# Fitting a nanobody to the helices of a DUF4355 protein

A phenylalanine sits one residue from the end of our target sequence, taken from a DUF4355 domain-containing protein of Clostridiaceae. In the starting model, a 118-residue nanobody gathered CDR3 and framework side chains around that ring, while CDR2 lay across the neighboring helices. All structures and binding effects here were computed, not measured.

Target sequence: MELKKEQYTKQEVQEMLKGLNKQVADLTVNLTTATEKAKEIDTLKKDNLNNSIKVEMLKNGLDESLFDLVVSDDLEGSKTKITKLMDLQKKQKIDNSYKPNEHKNDDAYSVAEKNKDVEGMLKSKFSKLFQ

Starting nanobody: QVKLEESGGGLVQAGGSLRLSCAASGRTLSNYAVGWFRQTPGKERELVAAIMPGGGLTHYADSVKGRFTISRDNAKSTVYLQMNSLKPEDTAVYYCAAKLPSGPPPYWGPGTQVTVSS

Here is the predicted structure of the unmutated complex.
Amino acid sequence: MELKKEQYTKQEVQEMLKGLNKQVADLTVNLTTATEKAKEIDTLKKDNLNNSIKVEMLKNGLDESLFDLVVSDDLEGSKTKITKLMDLQKKQKIDNSYKPNEHKNDDAYSVAEKNKDVEGMLKSKFSKLFQ
Amino acid sequence: QVKLEESGGGLVQAGGSLRLSCAASGRTLSNYAVGWFRQTPGKERELVAAIMPGGGLTHYADSVKGRFTISRDNAKSTVYLQMNSLKPEDTAVYYCAAKLPSGPPPYWGPGTQVTVSS
Repeated sequence: MELKKEQYTKQEVQEMLKGLNKQVADLTVNLTTATEKAKEIDTLKKDNLNNSIKVEMLKNGLDESLFDLVVSDDLEGSKTKITKLMDLQKKQKIDNSYKPNEHKNDDAYSVAEKNKDVEGMLKSKFSKLFQ
Repeated sequence: QVKLEESGGGLVQAGGSLRLSCAASGRTLSNYAVGWFRQTPGKERELVAAIMPGGGLTHYADSVKGRFTISRDNAKSTVYLQMNSLKPEDTAVYYCAAKLPSGPPPYWGPGTQVTVSS
């Protein structure tokens, strides 16, 4: 609002205030509406991400109870965690079965380091489940 | 209500083996996380081994790694604890616990005694 005179009548000031009050009311309604829509969008994004993670778990044969171990801020982060659990599951199957000398040229140190991290998460998960 | 029953406990000499079984009355354990715990008098109950539903991801206490194996037989609705190379320190009451991950608190069996003599 631009002031064009040095002096205004009481009626002129009252009209200006009425106009400003209407603008504030309109902006308040718009803000409320936008805030509620933003909450709906956040909920839908979270649901979509969670469902996508569950689909990836299903594709890899992981039980849904492991969801809290693989959840991440995005699907790619969750896929990485799913891969770590799959690697551990493969290792546990190999350790439970006898296998002749088969050379793998993979970095054994790197694999052992990955498995220690996931094993710690599993230990914590089981501790919580049985408390 | 889920009612668990352990079996397979007993007396065994050091270096021997036992297999414990855990089953629920008229119900499968396939959707349950199952844990084997043990307790000696005057000590807190210790998690020995546990298995997740589905793919069978497992966890073992350091004191039993390489000697004990937890497994699931979906056809018989039974969870096993194979205990090899037993030591006198393994003497305890062994309890089976079953937890539906998002469900009620865990169900516990009455326990089975395992005694390892030297």

Numbering runs sequentially along each chain rather than by an antibody scheme. Every substitution was in the nanobody, and each mutant was compared with the parent, meaning the best design up to that point.

## The CDR2 loop and the base of CDR3

The first mutant combined Leu57 to Phe with Ala97 to Leu. Leu57 had nestled among the target's Leu66, Leu85, Leu88, Gln89 and Leu122, while Ala97 met its Phe130. Relative to the parent, the pair made the predicted interaction weaker. Phe57 reached target Leu62 but lost Leu88, and Leu97 stayed against Phe130. Either larger side chain may have fitted less comfortably.

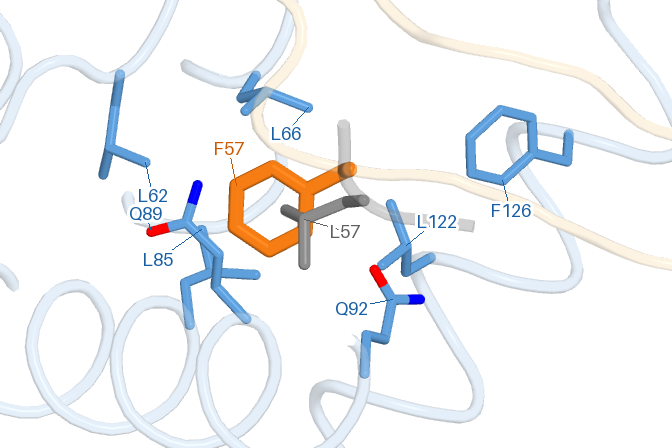
Leu57 to Phe, with the old side chain gray, the new one orange, and target residues including Leu62, Leu85 and Leu122 blue. These views use one predicted model apiece and draw its polar contacts as dashes; the text counts only contacts that most of the models share.

Pro53 to Val replaced a residue resting against target Asp63. Our calculations indicated that this strongly disfavored complex formation. No reliable binding arrangement emerged, perhaps because proline's ring had helped hold CDR2 in shape.

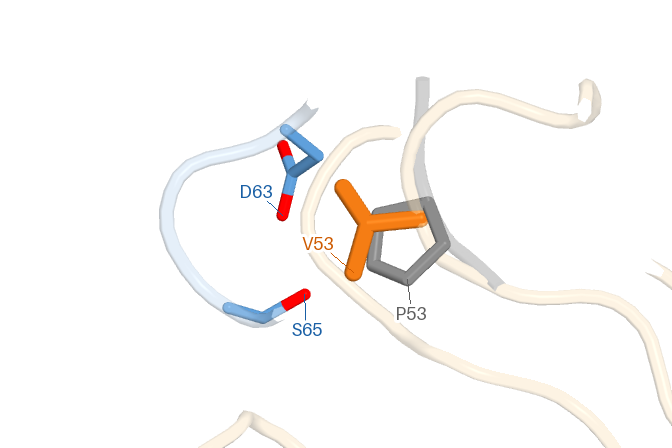
Pro53 to Val, overlaid on the parent's pose beside target Asp63 and Ser65.

Ala98 to Pro altered a CDR3 residue that only grazed target Phe130. Introducing it lowered the predicted affinity. The nanobody shifted, bringing its Ala33 and Ala50 against Phe130 while CDR2 lost contacts with target Asp63, Gln89 and Leu129. Proline may have distorted the backbone, with effects well beyond its own position.

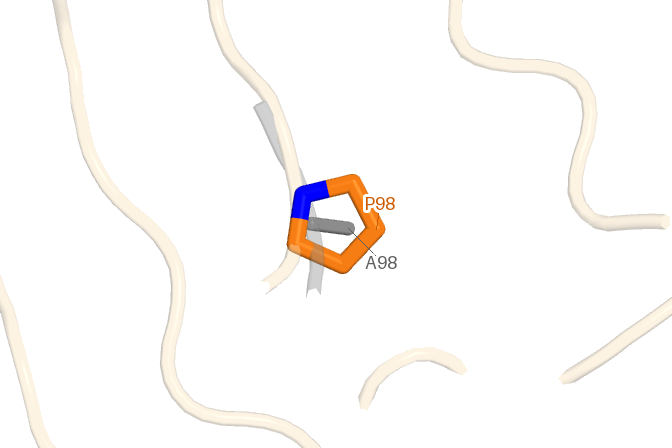
Ala98 to Pro, with the parent overlaid on the mutant's pose.

Leu57 to Gln put an amide where leucine had met the target's leucine cluster. If tested, this mutant would be expected to fall far behind the parent. It had no convincing docked position. Glutamine is close to leucine in size, so the likely cost was burying a polar group among hydrocarbon side chains.

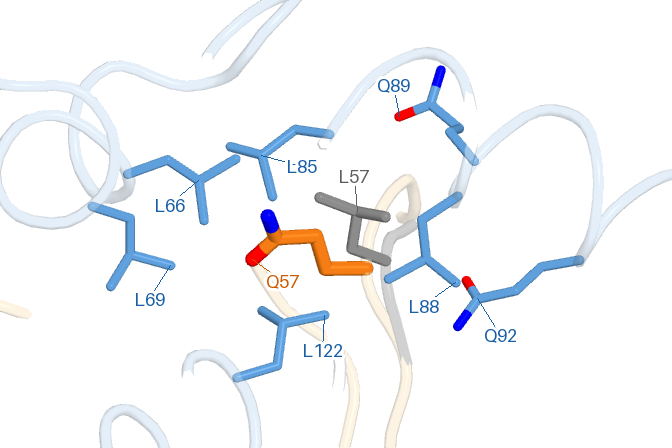
Leu57 to Gln, overlaid on the parent's pose among target Leu66, Leu85, Leu88 and Leu122.

## Around the target's Gln92 and Phe130

Gly56 to Ser came with Pro106 to Asn. The glycine had brushed target Gln92, and the proline had leaned on target Phe130. Together they made the computed interaction much weaker than the parent's. The complex could not be placed with confidence. Losing glycine's flexibility or proline's nonpolar surface could each have contributed.

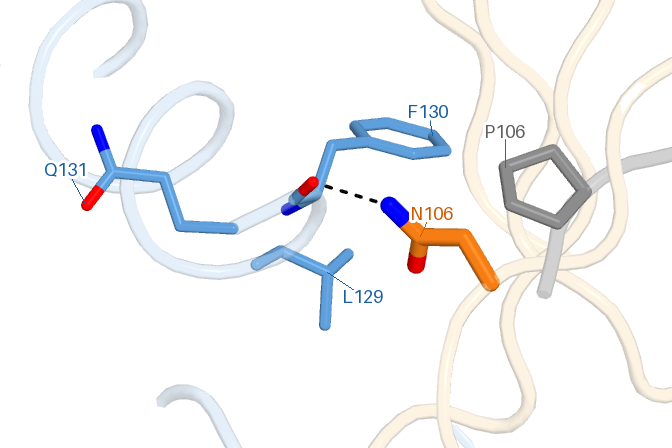
Pro106 to Asn near target Leu129, Phe130 and Gln131.

Ala33 to Asp was paired with Pro104 to Asn. Ala33, in CDR1, had lightly touched target Leu129 and Phe130, whereas Pro104 had no lasting contact. The calculations indicated that the pair heavily disfavored binding, and left the geometry uncertain. A charge beside those hydrophobic residues is a plausible cause, though a change in CDR3 shape could also have mattered.

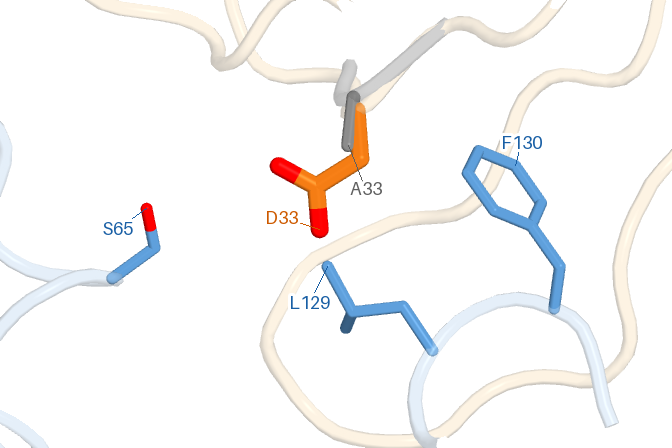
Ala33 to Asp, overlaid on the parent's pose near target Ser65, Leu129 and Phe130.

Gly56 to Leu changed only the glycine skimming target Gln92. Introducing it sharply lowered the predicted affinity, and no dependable complex was found. This part of the loop may need glycine's small size or its access to unusual backbone angles.

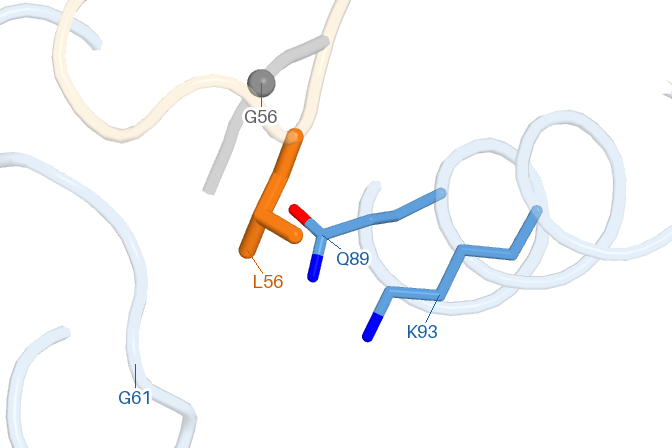
Gly56 to Leu, overlaid on the parent's pose near target Gly61, Gln89 and Lys93.

Leu57 to Ile and Lys99 to Met changed, respectively, the residue in the target's leucine cluster and one lying against its Leu129 and Phe130. This mutant was predicted to trail the parent by a wide margin. Without a trustworthy structure, contacts could not explain why. Isoleucine's branching near the backbone might have fitted poorly, or lysine's charge might have mattered.

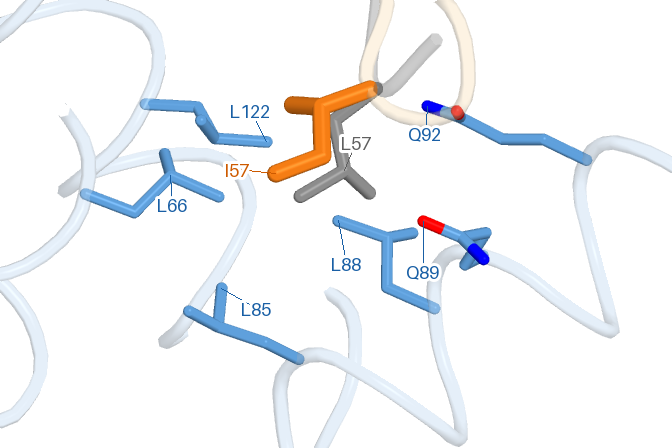
Leu57 to Ile, overlaid on the parent's pose among target Leu66, Leu85, Leu88 and Leu122.

Gly56 to Pro returned to the glycine at the edge of target Gln92. Relative to the parent, it weakened the modelled interaction. Proline did make contact with target Gln89 and Lys93, but the added surface apparently failed to repay the loss of glycine.

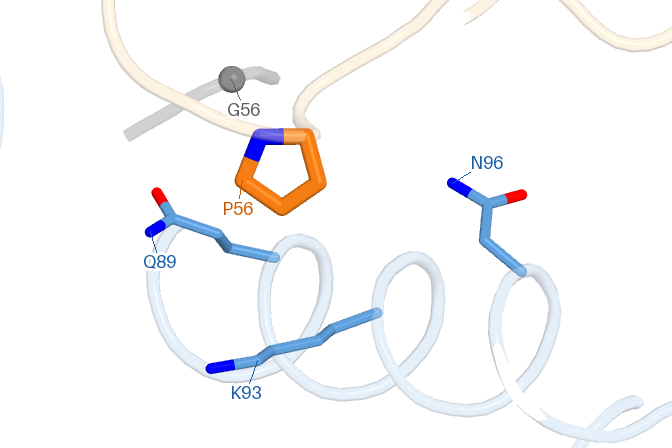
Gly56 to Pro beside target Gln89, Lys93 and Asn96.

Ala50 to His and Pro106 to Glu replaced residues sitting against target Phe126 and Phe130, respectively. Our calculations indicated that complex formation was strongly disfavored. No clear binding mode remained. Histidine may have crowded one ring, or glutamate may have made a poor neighbor for the other.

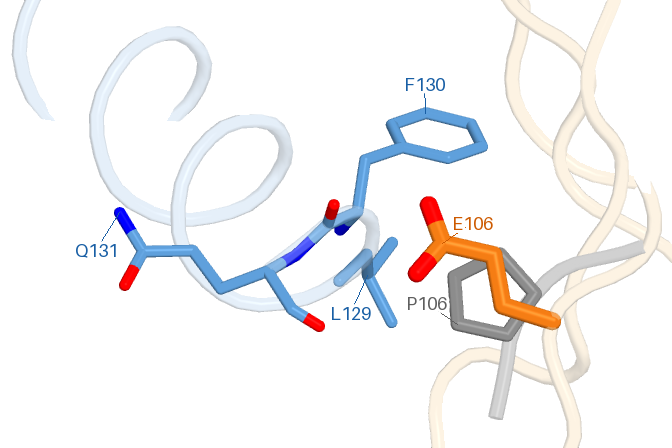
Pro106 to Glu, overlaid on the parent's pose near target Leu129, Phe130 and Gln131.

## Along the target's Gln89 and Gln92 helix

The parent was still the starting nanobody when Thr58 to Met was tried. Threonine had hydrogen-bonded to target Gln92 through both backbone and side chain. Introducing methionine raised the predicted affinity, and this mutant became the parent. The backbone bond survived, and the longer side chain lay along target Gln92 and Asn96. That packing probably outweighed the lost hydroxyl bond.

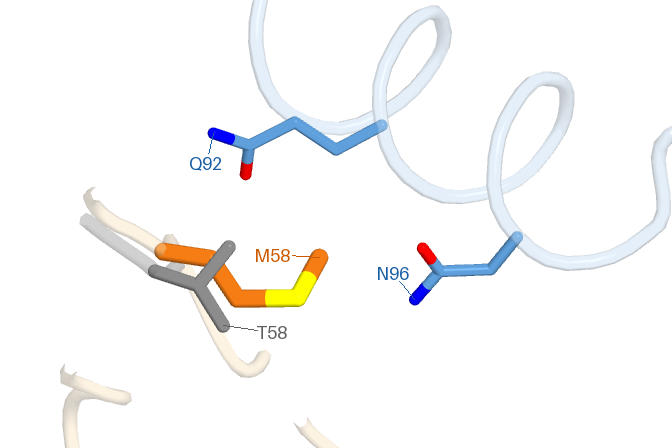
Thr58 to Met beside target Gln92 and Asn96.

Gly56 to Glu replaced a glycine that now lightly touched target Gln89 and Gln92. In a test, it would be expected to come out behind the parent. Glutamate gained packing and a hydrogen bond with Gln89, but the nanobody's Leu57 lost target Leu122. Again, a side chain here seemed to disturb the loop's fit.

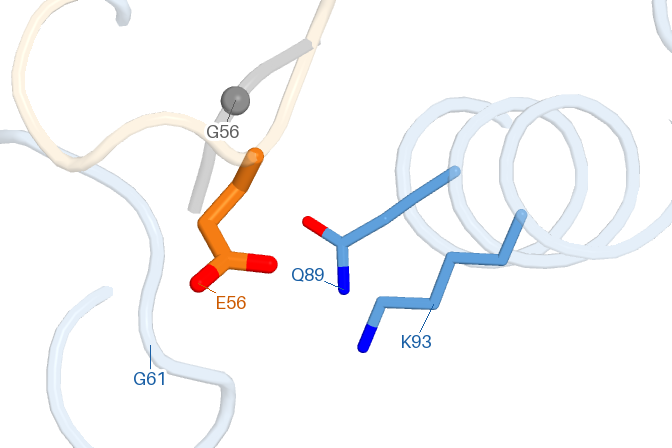
Gly56 to Glu near target Gly61, Gln89 and Lys93.

Val34 to Glu accompanied Met58 to Leu. The valine had scarcely reached target Phe130, while the methionine spanned target Gln92 and Asn96. The pair made the predicted interaction weaker than the parent's. Leu58 kept its hold on Gln92 but lost Asn96, which instead hydrogen-bonded to the nanobody's Tyr60. Leucine's shorter reach or the new charge in CDR1 could have been responsible.

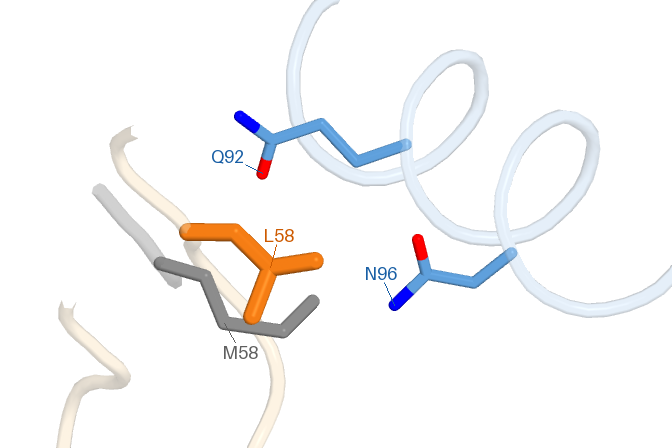
Met58 to Leu beside target Gln92 and Asn96.

## The target's phenylalanines and Asp63 loop

Ala97 to Gly removed a methyl group that touched target Phe130. The calculations indicated a roughly neutral effect on complex formation, and the parent kept alanine. Glycine hardly reached the ring, but the nanobody's Ala33 and Trp108 now met it, possibly compensating. Its Leu57 also lost contact with target Leu122.

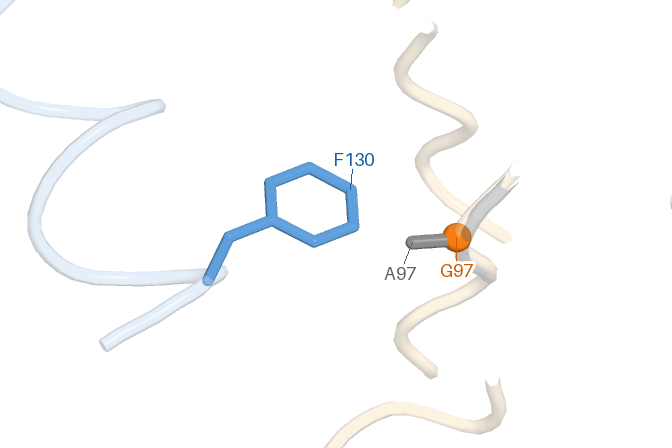
Ala97 to Gly beside target Phe130.

Gly54 to Arg came with Gly55 to Ser. Gly54 had no steady partner, and Gly55 only skirted target Gly61, Gln89 and Lys93. Introducing both raised the computed affinity, and they joined Met58 in the parent. Arg54 settled against target Gly61 and Asp63, with a backbone hydrogen bond to the latter. Ser55 touched target Leu62, made backbone hydrogen bonds to Asp63 and Gln89, and added a side-chain bond to Asp63. The nanobody's Met52 also reached Asp63. Hydrogen-bond donors and a positive charge plausibly suited this acidic spot, although neither substitution was tried alone.

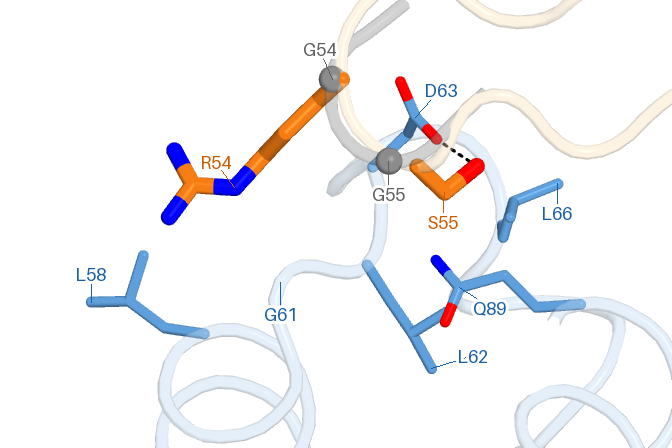
Gly54 to Arg and Gly55 to Ser near target Gly61, Leu62, Asp63 and Gln89.

Gly35 to Arg was combined with Met58 to Pro. The glycine had grazed target Phe130, and the methionine had lain along target Gln92 and Asn96. This mutant would be expected to finish far behind the parent, and its placement was unresolved. Arginine may have been too large beside the ring, while proline, which lacks a backbone NH, may have disrupted the bond to Gln92.

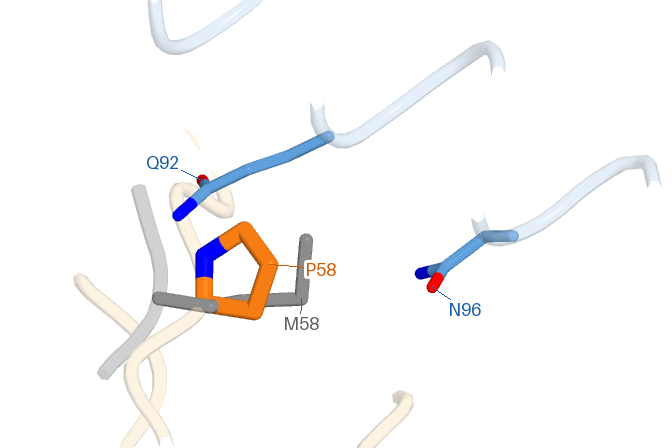
Met58 to Pro, overlaid on the parent's pose beside target Gln92 and Asn96.

Ala50 to Leu enlarged a side chain resting on target Phe126. Relative to the parent, it made the predicted interaction much weaker. Leucine touched both Phe126 and Phe130, but the nanobody's Met52 lost target Leu129 and its Leu57 lost target Leu122. The extra bulk probably wedged the surfaces apart.

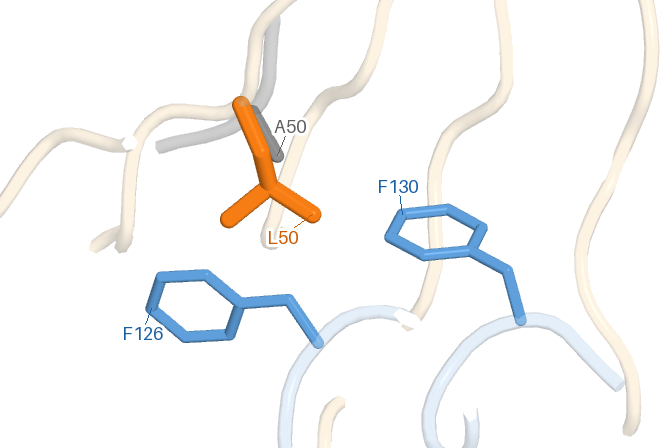
Ala50 to Leu against target Phe126 and Phe130.

## What this target wants from a binder

The best design carried Gly54 to Arg, Gly55 to Ser and Thr58 to Met, and its predicted binding was far better than the starting nanobody's. Its confidently modelled interface also included a salt bridge from framework Lys65 to target Glu119.

Final nanobody: QVKLEESGGGLVQAGGSLRLSCAASGRTLSNYAVGWFRQTPGKERELVAAIMPRSGLMHYADSVKGRFTISRDNAKSTVYLQMNSLKPEDTAVYYCAAKLPSGPPPYWGPGTQVTVSS

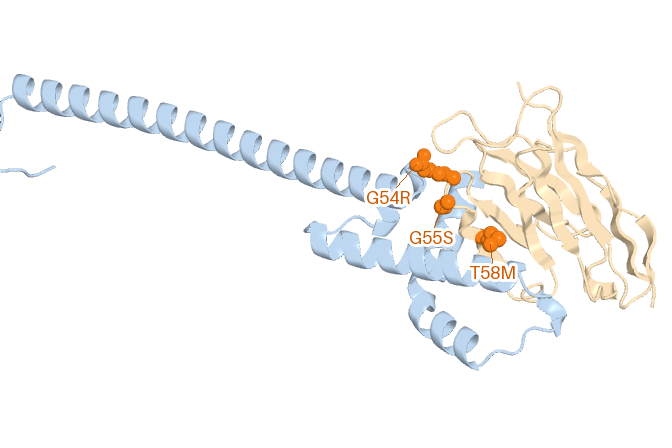
The whole final complex, with the target pale blue, the nanobody pale orange, and the substituted Arg54, Ser55 and Met58 side chains as orange spheres.

The predictions favored an interface carried largely by CDR2. Leu57 suited the target's leucine cluster better than an aromatic or polar replacement, and a long, flexible Met58 covered target Gln92 and Asn96 while keeping its backbone bond. Arg54 and Ser55 together supplied polar partners for the target's Asp63 loop. Pro53 and Gly56 were best retained, probably for loop shape.

Around the target's Phe126 and Phe130, the favored nanobody surface was mostly nonpolar, with Phe37, Met52 and Pro106 alongside His59 and Lys99, and small residues at positions 50 and 97. The predictions argued against bulk at 50, proline at 98 and, less certainly because those substitutions came in pairs, new charges near the rings. Extra contacts alone did not ensure better predicted binding, since a new side chain also had to suit the fit of its neighbors.